# Nanobody design against the Transcriptional adapter 2 SWIRM domain

The target was the SWIRM domain of Transcriptional adapter 2 from Candida albicans.

Target sequence: SKSTTARAPLDISHAADFELLSAEEKQLCATLRILPKPYLAIKNQLMREAVKNNGVLKKKDARQALKIDVNKASKIYEFFVHMGWCSQG

Starting nanobody, numbered sequentially: EVQLVESGGGLVQPGGSLTLSCAASGFTNSQGQMAWYRQAPGKKRELVAFIIWPTGTLYMDSVKGRFTISRDNAKNSVYLQMNSLRAEDTAVYYCAAKGKGPNGFSWGQGTLVTVSS

Computed backbone of the complex, before any changes:
Amino acid sequence: SKSTTARAPLDISHAADFELLSAEEKQLCATLRILPKPYLAIKNQLMREAVKNNGVLKKKDARQALKIDVNKASKIYEFFVHMGWCSQG
Amino acid sequence: EVQLVESGGGLVQPGGSLTLSCAASGFTNSQGQMAWYRQAPGKKRELVAFIIWPTGTLYMDSVKGRFTISRDNAKNSVYLQMNSLRAEDTAVYYCAAKGKGPNGFSWGQGTLVTVSS
Repeated sequence: SKSTTARAPLDISHAADFELLSAEEKQLCATLRILPKPYLAIKNQLMREAVKNNGVLKKKDARQALKIDVNKASKIYEFFVHMGWCSQG
Repeated sequence: EVQLVESGGGLVQPGGSLTLSCAASGFTNSQGQMAWYRQAPGKKRELVAFIIWPTGTLYMDSVKGRFTISRDNAKNSVYLQMNSLRAEDTAVYYCAAKGKGPNGFSWGQGTLVTVSS
């Protein structure tokens, strides 16, 4: 099979707060190579932004609120929309 | 489609307690988010409490420590325990739920809470 440029998922199973993540969140964090504790801070921050606007969060606002790689921020946003945790703006 | 039914509102004295309930139907995603909002006469509807699975709750500052949101995923229901009620908590309380997909919140019809001597 052909190797790709995609990175292997990070093993986060021993990181702090791993047990606080759902199975889907564990997969997301491993794929994006983000540790559970920083991810939970991101989740809290995005929830606060969405709450300000009745559950609606624009992708650009999510990217601006987060101090991480813009591609990872976009993937987390898309995950939140997919899970139904916010509506895209 | 999602239908939401609130219950538990009523008249209560300051310092009293009340438990609001909201049952969602047509909404099967246990990982969806649910919230309570309220609207006092002449004011904007405002978020009171928000719950997201598996970990996450948020409260407006004025209700922190007095109100507790909880969820029963098996019954697709959310609850708001309101303690130490104050006159400024008087409002119509609305349940809101976000299902999977791009749509925003669905809303219930509201349940009136009146805190008065």

The effect of each swap was inferred from a predicted complex, so structures and outcomes alike were computed, not measured.

## 1. Q31S

Q31S in CDR1 was predicted to weaken binding, so the starting design remained the template. The glutamine had only grazed target M83 and W85, yet the serine mutant could not be placed reliably. Such faint contacts did not explain the loss.

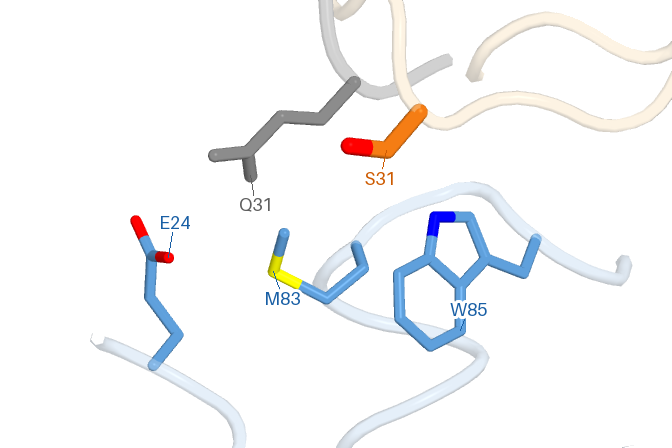
Q31S, with the old side chain in gray, the new one in orange and target E24, M83 and W85 in blue. The close-ups each come from a single predicted structure, whose polar contacts are dashed; some don't hold up in repeat predictions, and the text doesn't count them.

## 2. Q31E

Q31E was expected to hurt and was dropped. Glutamate kept roughly the shape of glutamine, but no dependable binding mode emerged. Its charge may have been unwelcome near the hydrophobic target residues M83 and W85, although that would not account for serine.

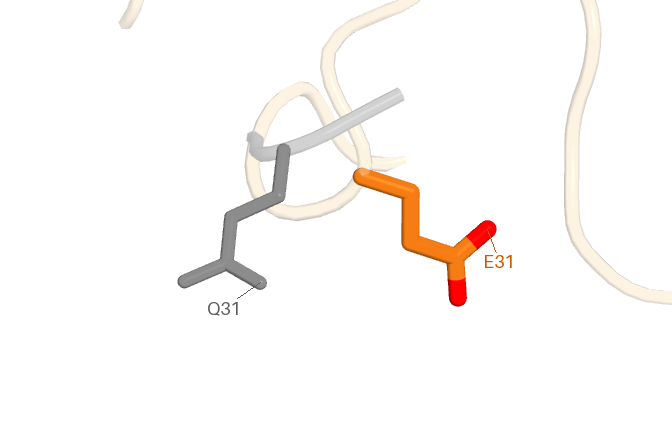
Q31E, with the old binder laid onto the new pose.

## 3. F50I

The CDR2 swap F50I was predicted to be neutral and was not kept. The phenylalanine had rested against target M47 and V51. Another hydrophobic side chain might serve there, but the mutant's placement was too uncertain to tell.

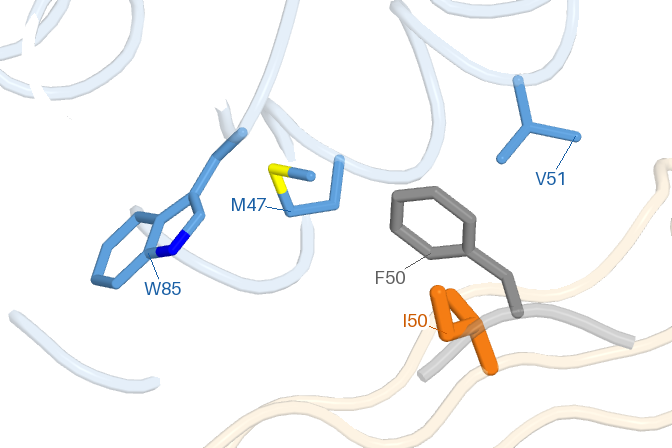
F50I beside target M47, V51 and W85.

## 4. P54G

P54G was predicted to impair binding, leaving the template unchanged. The proline had lain against target S22, whereas the mutant had no well-defined pose. Replacing a rigid residue with a very flexible one may have loosened CDR2.

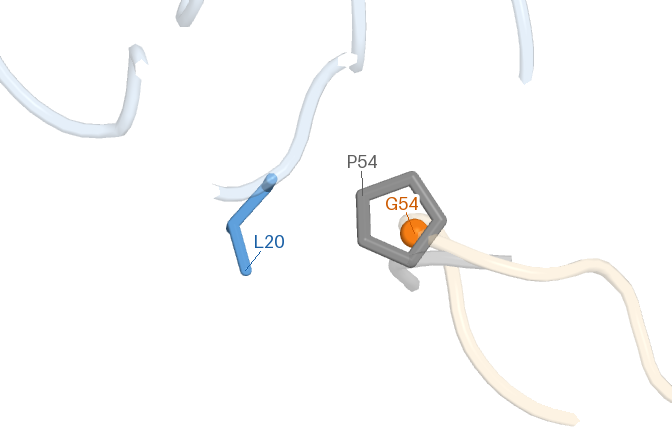
P54G near target L20, with the old binder superimposed on the new pose.

## 5. G56L and L58Y

Together, the CDR2 swaps G56L and L58Y were predicted to boost binding greatly, and this mutant became the template. Where glycine had made no consistent contact, binder L56 leaned on target K43 and N44. Binder Y58 kept the old leucine's contact with target R48 but not with M47.

Elsewhere, binder Y37 and F105 reached target V51, while binder Q33 and T55 lost hydrogen bonds. Fuller coverage of the target helix plausibly helped, but neither swap could be credited alone.

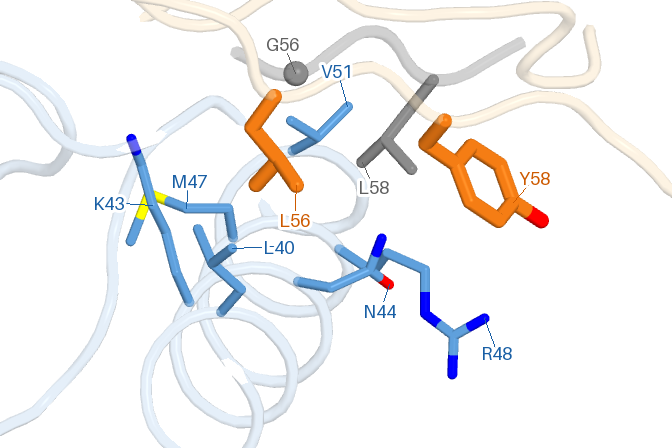
G56L and L58Y with target K43, N44, M47, R48 and V51.

## 6. Q33R and W53A

Pairing Q33R in CDR1 with W53A in CDR2 was predicted to leave binding about the same, and the pair was not adopted. The glutamine had only brushed the target; in a shifted pose, arginine hydrogen-bonded to the backbones of target G55 and W85. The alanine lost the hydrogen bond from the backbone of binder W53 to target K43. A gain and a loss may have cancelled.

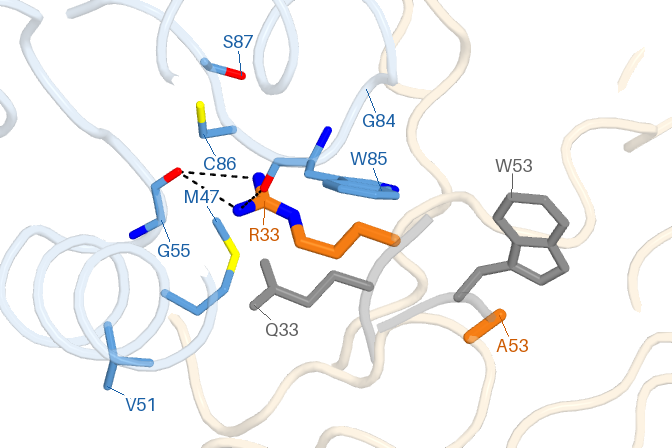
Q33R and W53A with target G55, G84, W85 and S87.

## 7. Q33R

Alone, Q33R was predicted to strengthen binding substantially and entered the template. The pose shifted, and the arginine lay against target W85 while hydrogen-bonding to target S87 and the backbones of G84 and W85. Its length and multiple hydrogen-bond donors likely suited the exposed carbonyls of this loop. Binder L47 and Y58 also gained hydrogen bonds, to target N44 in the case of Y58 and to target N54 through the L47 backbone.

Comparison with the previous mutant implied that W53A was costly when arginine was present.

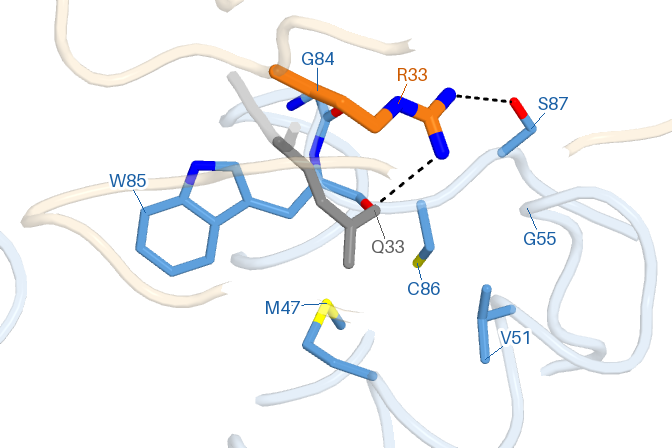
Q33R with target G55, G84, W85 and S87.

## 8. L56W

L56W was predicted to be strongly deleterious and was discarded. Leucine had contacted target K43; tryptophan instead spread over target N44, M47 and R48, hydrogen-bonding to N44. Meanwhile, binder R33 lost its hold on target G84 and W85. The bulky ring seemed to gain local contacts at the expense of more valuable ones.

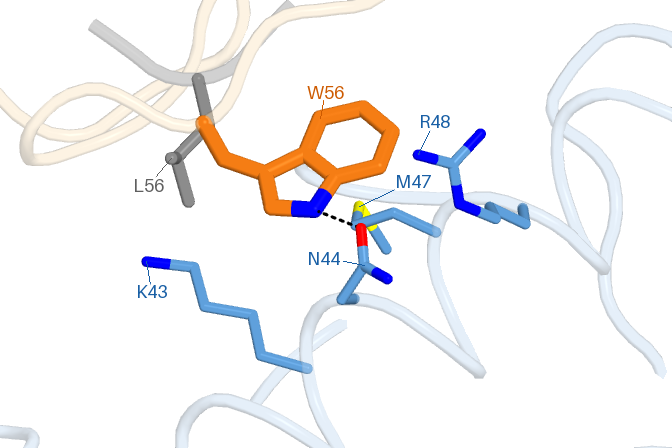
L56W against target K43, N44, M47 and R48.

## 9. L56E and Y59V

The CDR2 pair L56E and Y59V was expected to neither help nor hurt, so the template stood. Glutamate preserved the packing against target K43 and added a salt bridge, while binder position 59 stayed at the fringe of target V51. Hydrogen bonds lost by binder R33 and Y58 may have offset the new charge pair.

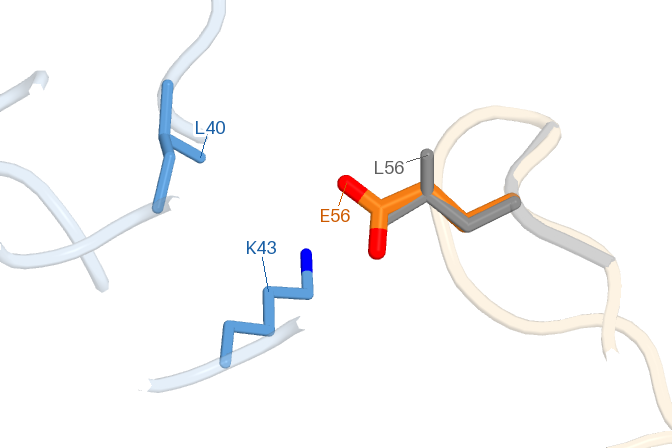
L56E beside target L40 and K43.

## 10. I52V

I52V in CDR2 was predicted to diminish binding sharply and was rejected. Isoleucine had touched both target M47 and W85, but valine, one carbon smaller, reached only W85. Binder R33 also lost its hydrogen bond to target G84. Bridging the two hydrophobic residues appeared to require a close fit.

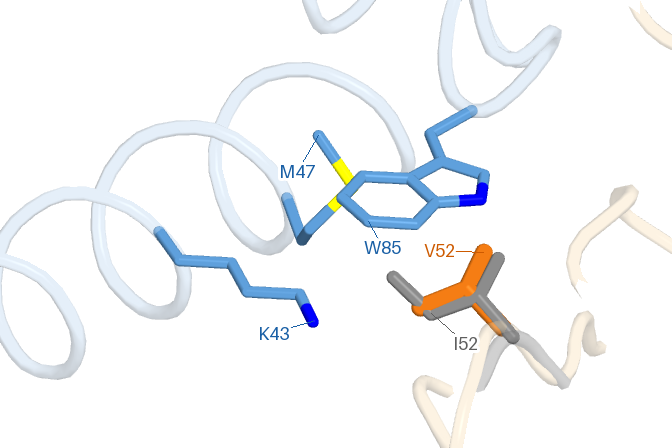
I52V with target K43, M47 and W85.

## 11. Q31F and I52Y

Combining Q31F with I52Y was predicted to impair binding severely, and neither was kept. In the template, binder Q31 met target M83 and hydrogen-bonded through its backbone to target W85, while binder I52 spanned target M47 and W85. The mutant gave no trustworthy pose. The aromatic rings may have crowded the interface, but their effects could not be separated.

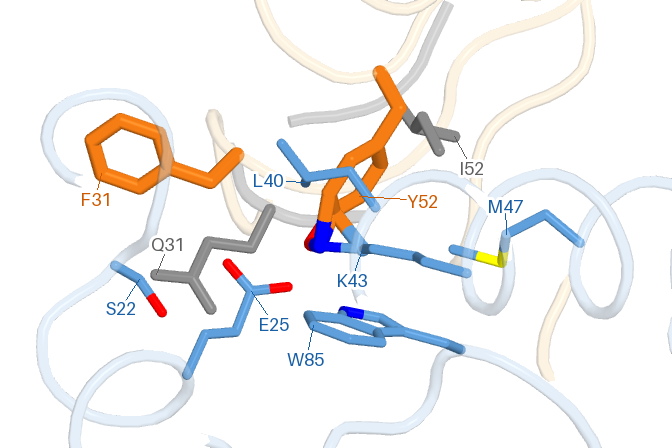
Q31F and I52Y with target S22, K43, M47 and W85, the old binder overlaid on the new pose.

## 12. R33S

R33S was predicted to weaken binding, so arginine stayed. Serine merely skimmed target W85 and made none of arginine's hydrogen bonds to that loop, presumably because it was too short. The pose moved, and binder L47 let go of target N54.

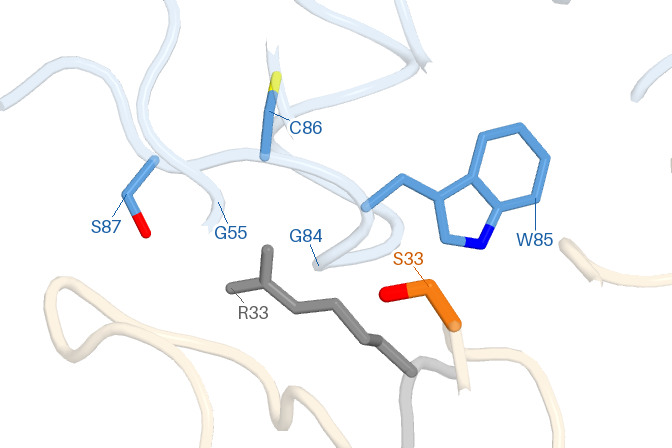
R33S near target G55, G84, W85 and S87.

## 13. G99H

G99H in CDR3 was expected to hurt considerably and was set aside. The glycine had sat at the edge of target H82, M83 and G84. The histidine mutant could not be positioned with confidence, leaving the cause unclear.

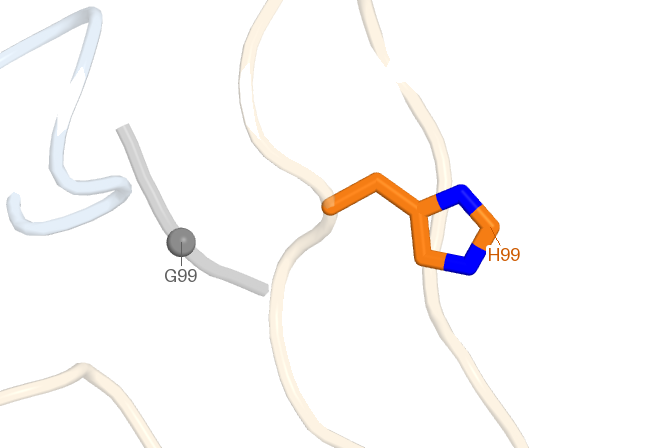
G99H, with the old binder laid over the new pose.

## 14. G99L

G99L was predicted to be slightly beneficial and joined the template. Like glycine, leucine made only glancing contact with target H82, M83 and G84. Binder K98 gained contact with target S87, while binder R33 lost its hydrogen bond to target G84. Any benefit was probably indirect, perhaps through loop shape; given the histidine result, bulk alone did not explain it.

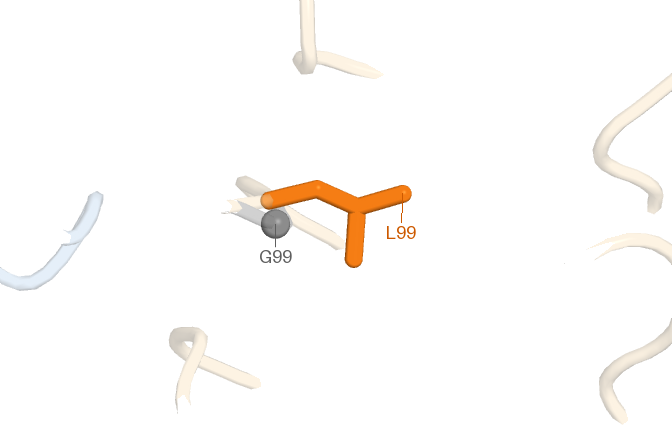
Close-up of G99L.

## 15. K100P

The CDR3 swap K100P was predicted to be neutral and was not carried forward. Lysine had formed a salt bridge with target E24 and lain along target H82 and M83; proline retained only the M83 contact. The salt bridge may have contributed little, or a stiffer loop may have compensated.

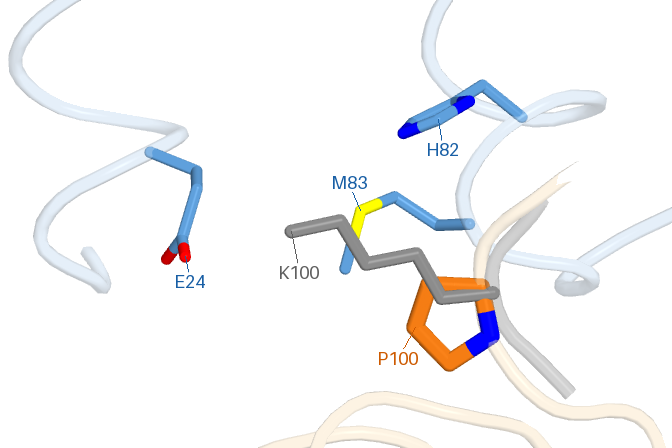
K100P with target E24, H82 and M83.

## 16. Q31T and K98R

Q31T with the CDR3 swap K98R was predicted to diminish binding, and the template was retained. Threonine gave up glutamine's contacts with target M83 and W85. Arginine kept lysine's packing against target G84 and S87, adding hydrogen bonds to S87 and the C86 backbone, while binder Y58 slipped off target V51. The loss could not be assigned to either swap.

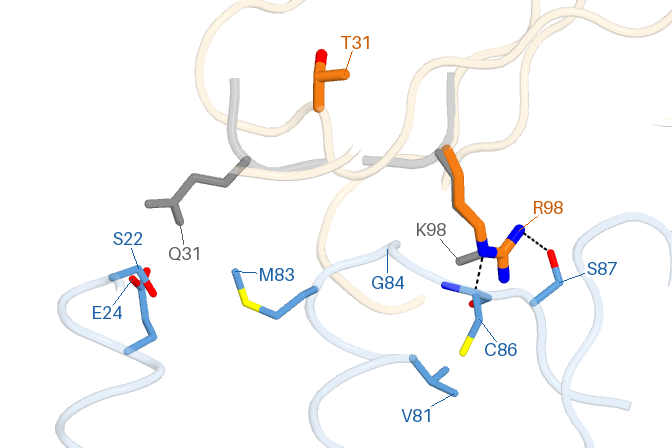
Q31T and K98R with target M83, G84, C86 and S87.

## 17. P54G

Repeated on the current template, P54G was predicted to weaken binding markedly and was again dropped. The proline now only grazed target K43, yet without it no reliable pose was found. Both results suggested a role in shaping CDR2 more than in direct contact.

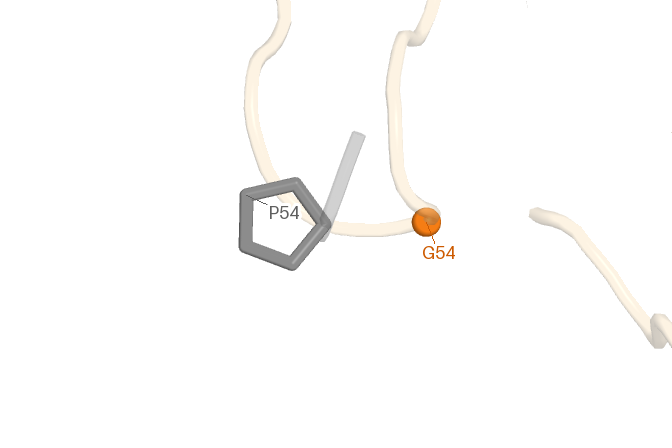
P54G, with the old binder superimposed on the new pose.

## 18. Q31I

Q31I was predicted to have little effect on binding and was not adopted. Isoleucine lost glutamine's contacts with target M83 and W85, and binder K100 lost its salt bridge. New contacts from binder R33 to target G55 and G84 may have made up the difference.

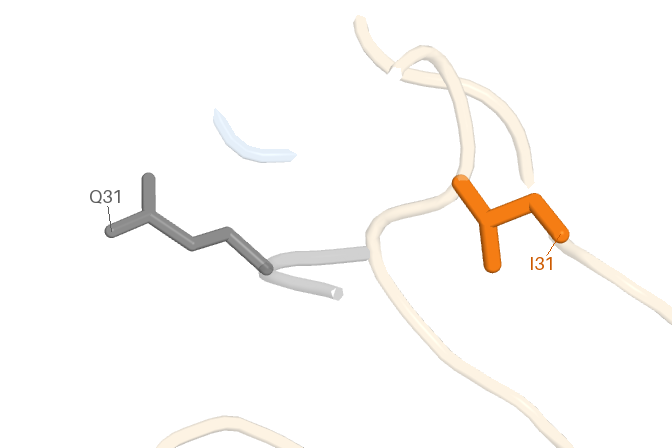
Q31I, with the old binder overlaid on the new pose.

## What the predictions favored

The best design carried Q33R, G56L, L58Y and G99L. Its interface was modelled with confidence, and it was predicted to bind far better than the starting nanobody.

Final sequence: EVQLVESGGGLVQPGGSLTLSCAASGFTNSQGRMAWYRQAPGKKRELVAFIIWPTLTYYMDSVKGRFTISRDNAKNSVYLQMNSLRAEDTAVYYCAAKLKGPNGFSWGQGTLVTVSS

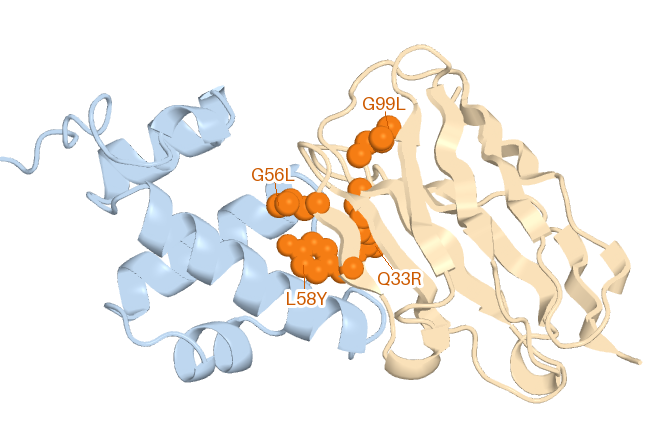
The final complex, with the target in pale blue, the binder in pale orange and side chains that differ from the start as orange spheres.

The predictions favored a hydrophobic center, with binder F50 and I52 covering target M47, V51 and W85. Position 50 tolerated isoleucine in the starting design, whereas position 52 did not tolerate even valine. Binder position 33 did best with arginine, a long hydrogen-bond donor that lay against target W85 and reached nearby loop backbones, ultimately at G55.

Around that center, the predictions favored tryptophan at binder position 53, against target L20 to S22, and a rigid proline at binder position 54. Binder L56 and Y58, favored as a pair, covered the target helix from K43 to V51, while framework residues Y37, R45 and L47 held target N54. Leucine at binder position 99 added a little.

The swaps to avoid were serine at binder position 33, valine at 52, alanine at 53, glycine at 54, tryptophan at 56 and histidine at 99, along with serine or glutamate at 31. Extra hydrogen bonds or salt bridges did not by themselves improve predicted binding, so each new contact had to be weighed against those lost elsewhere.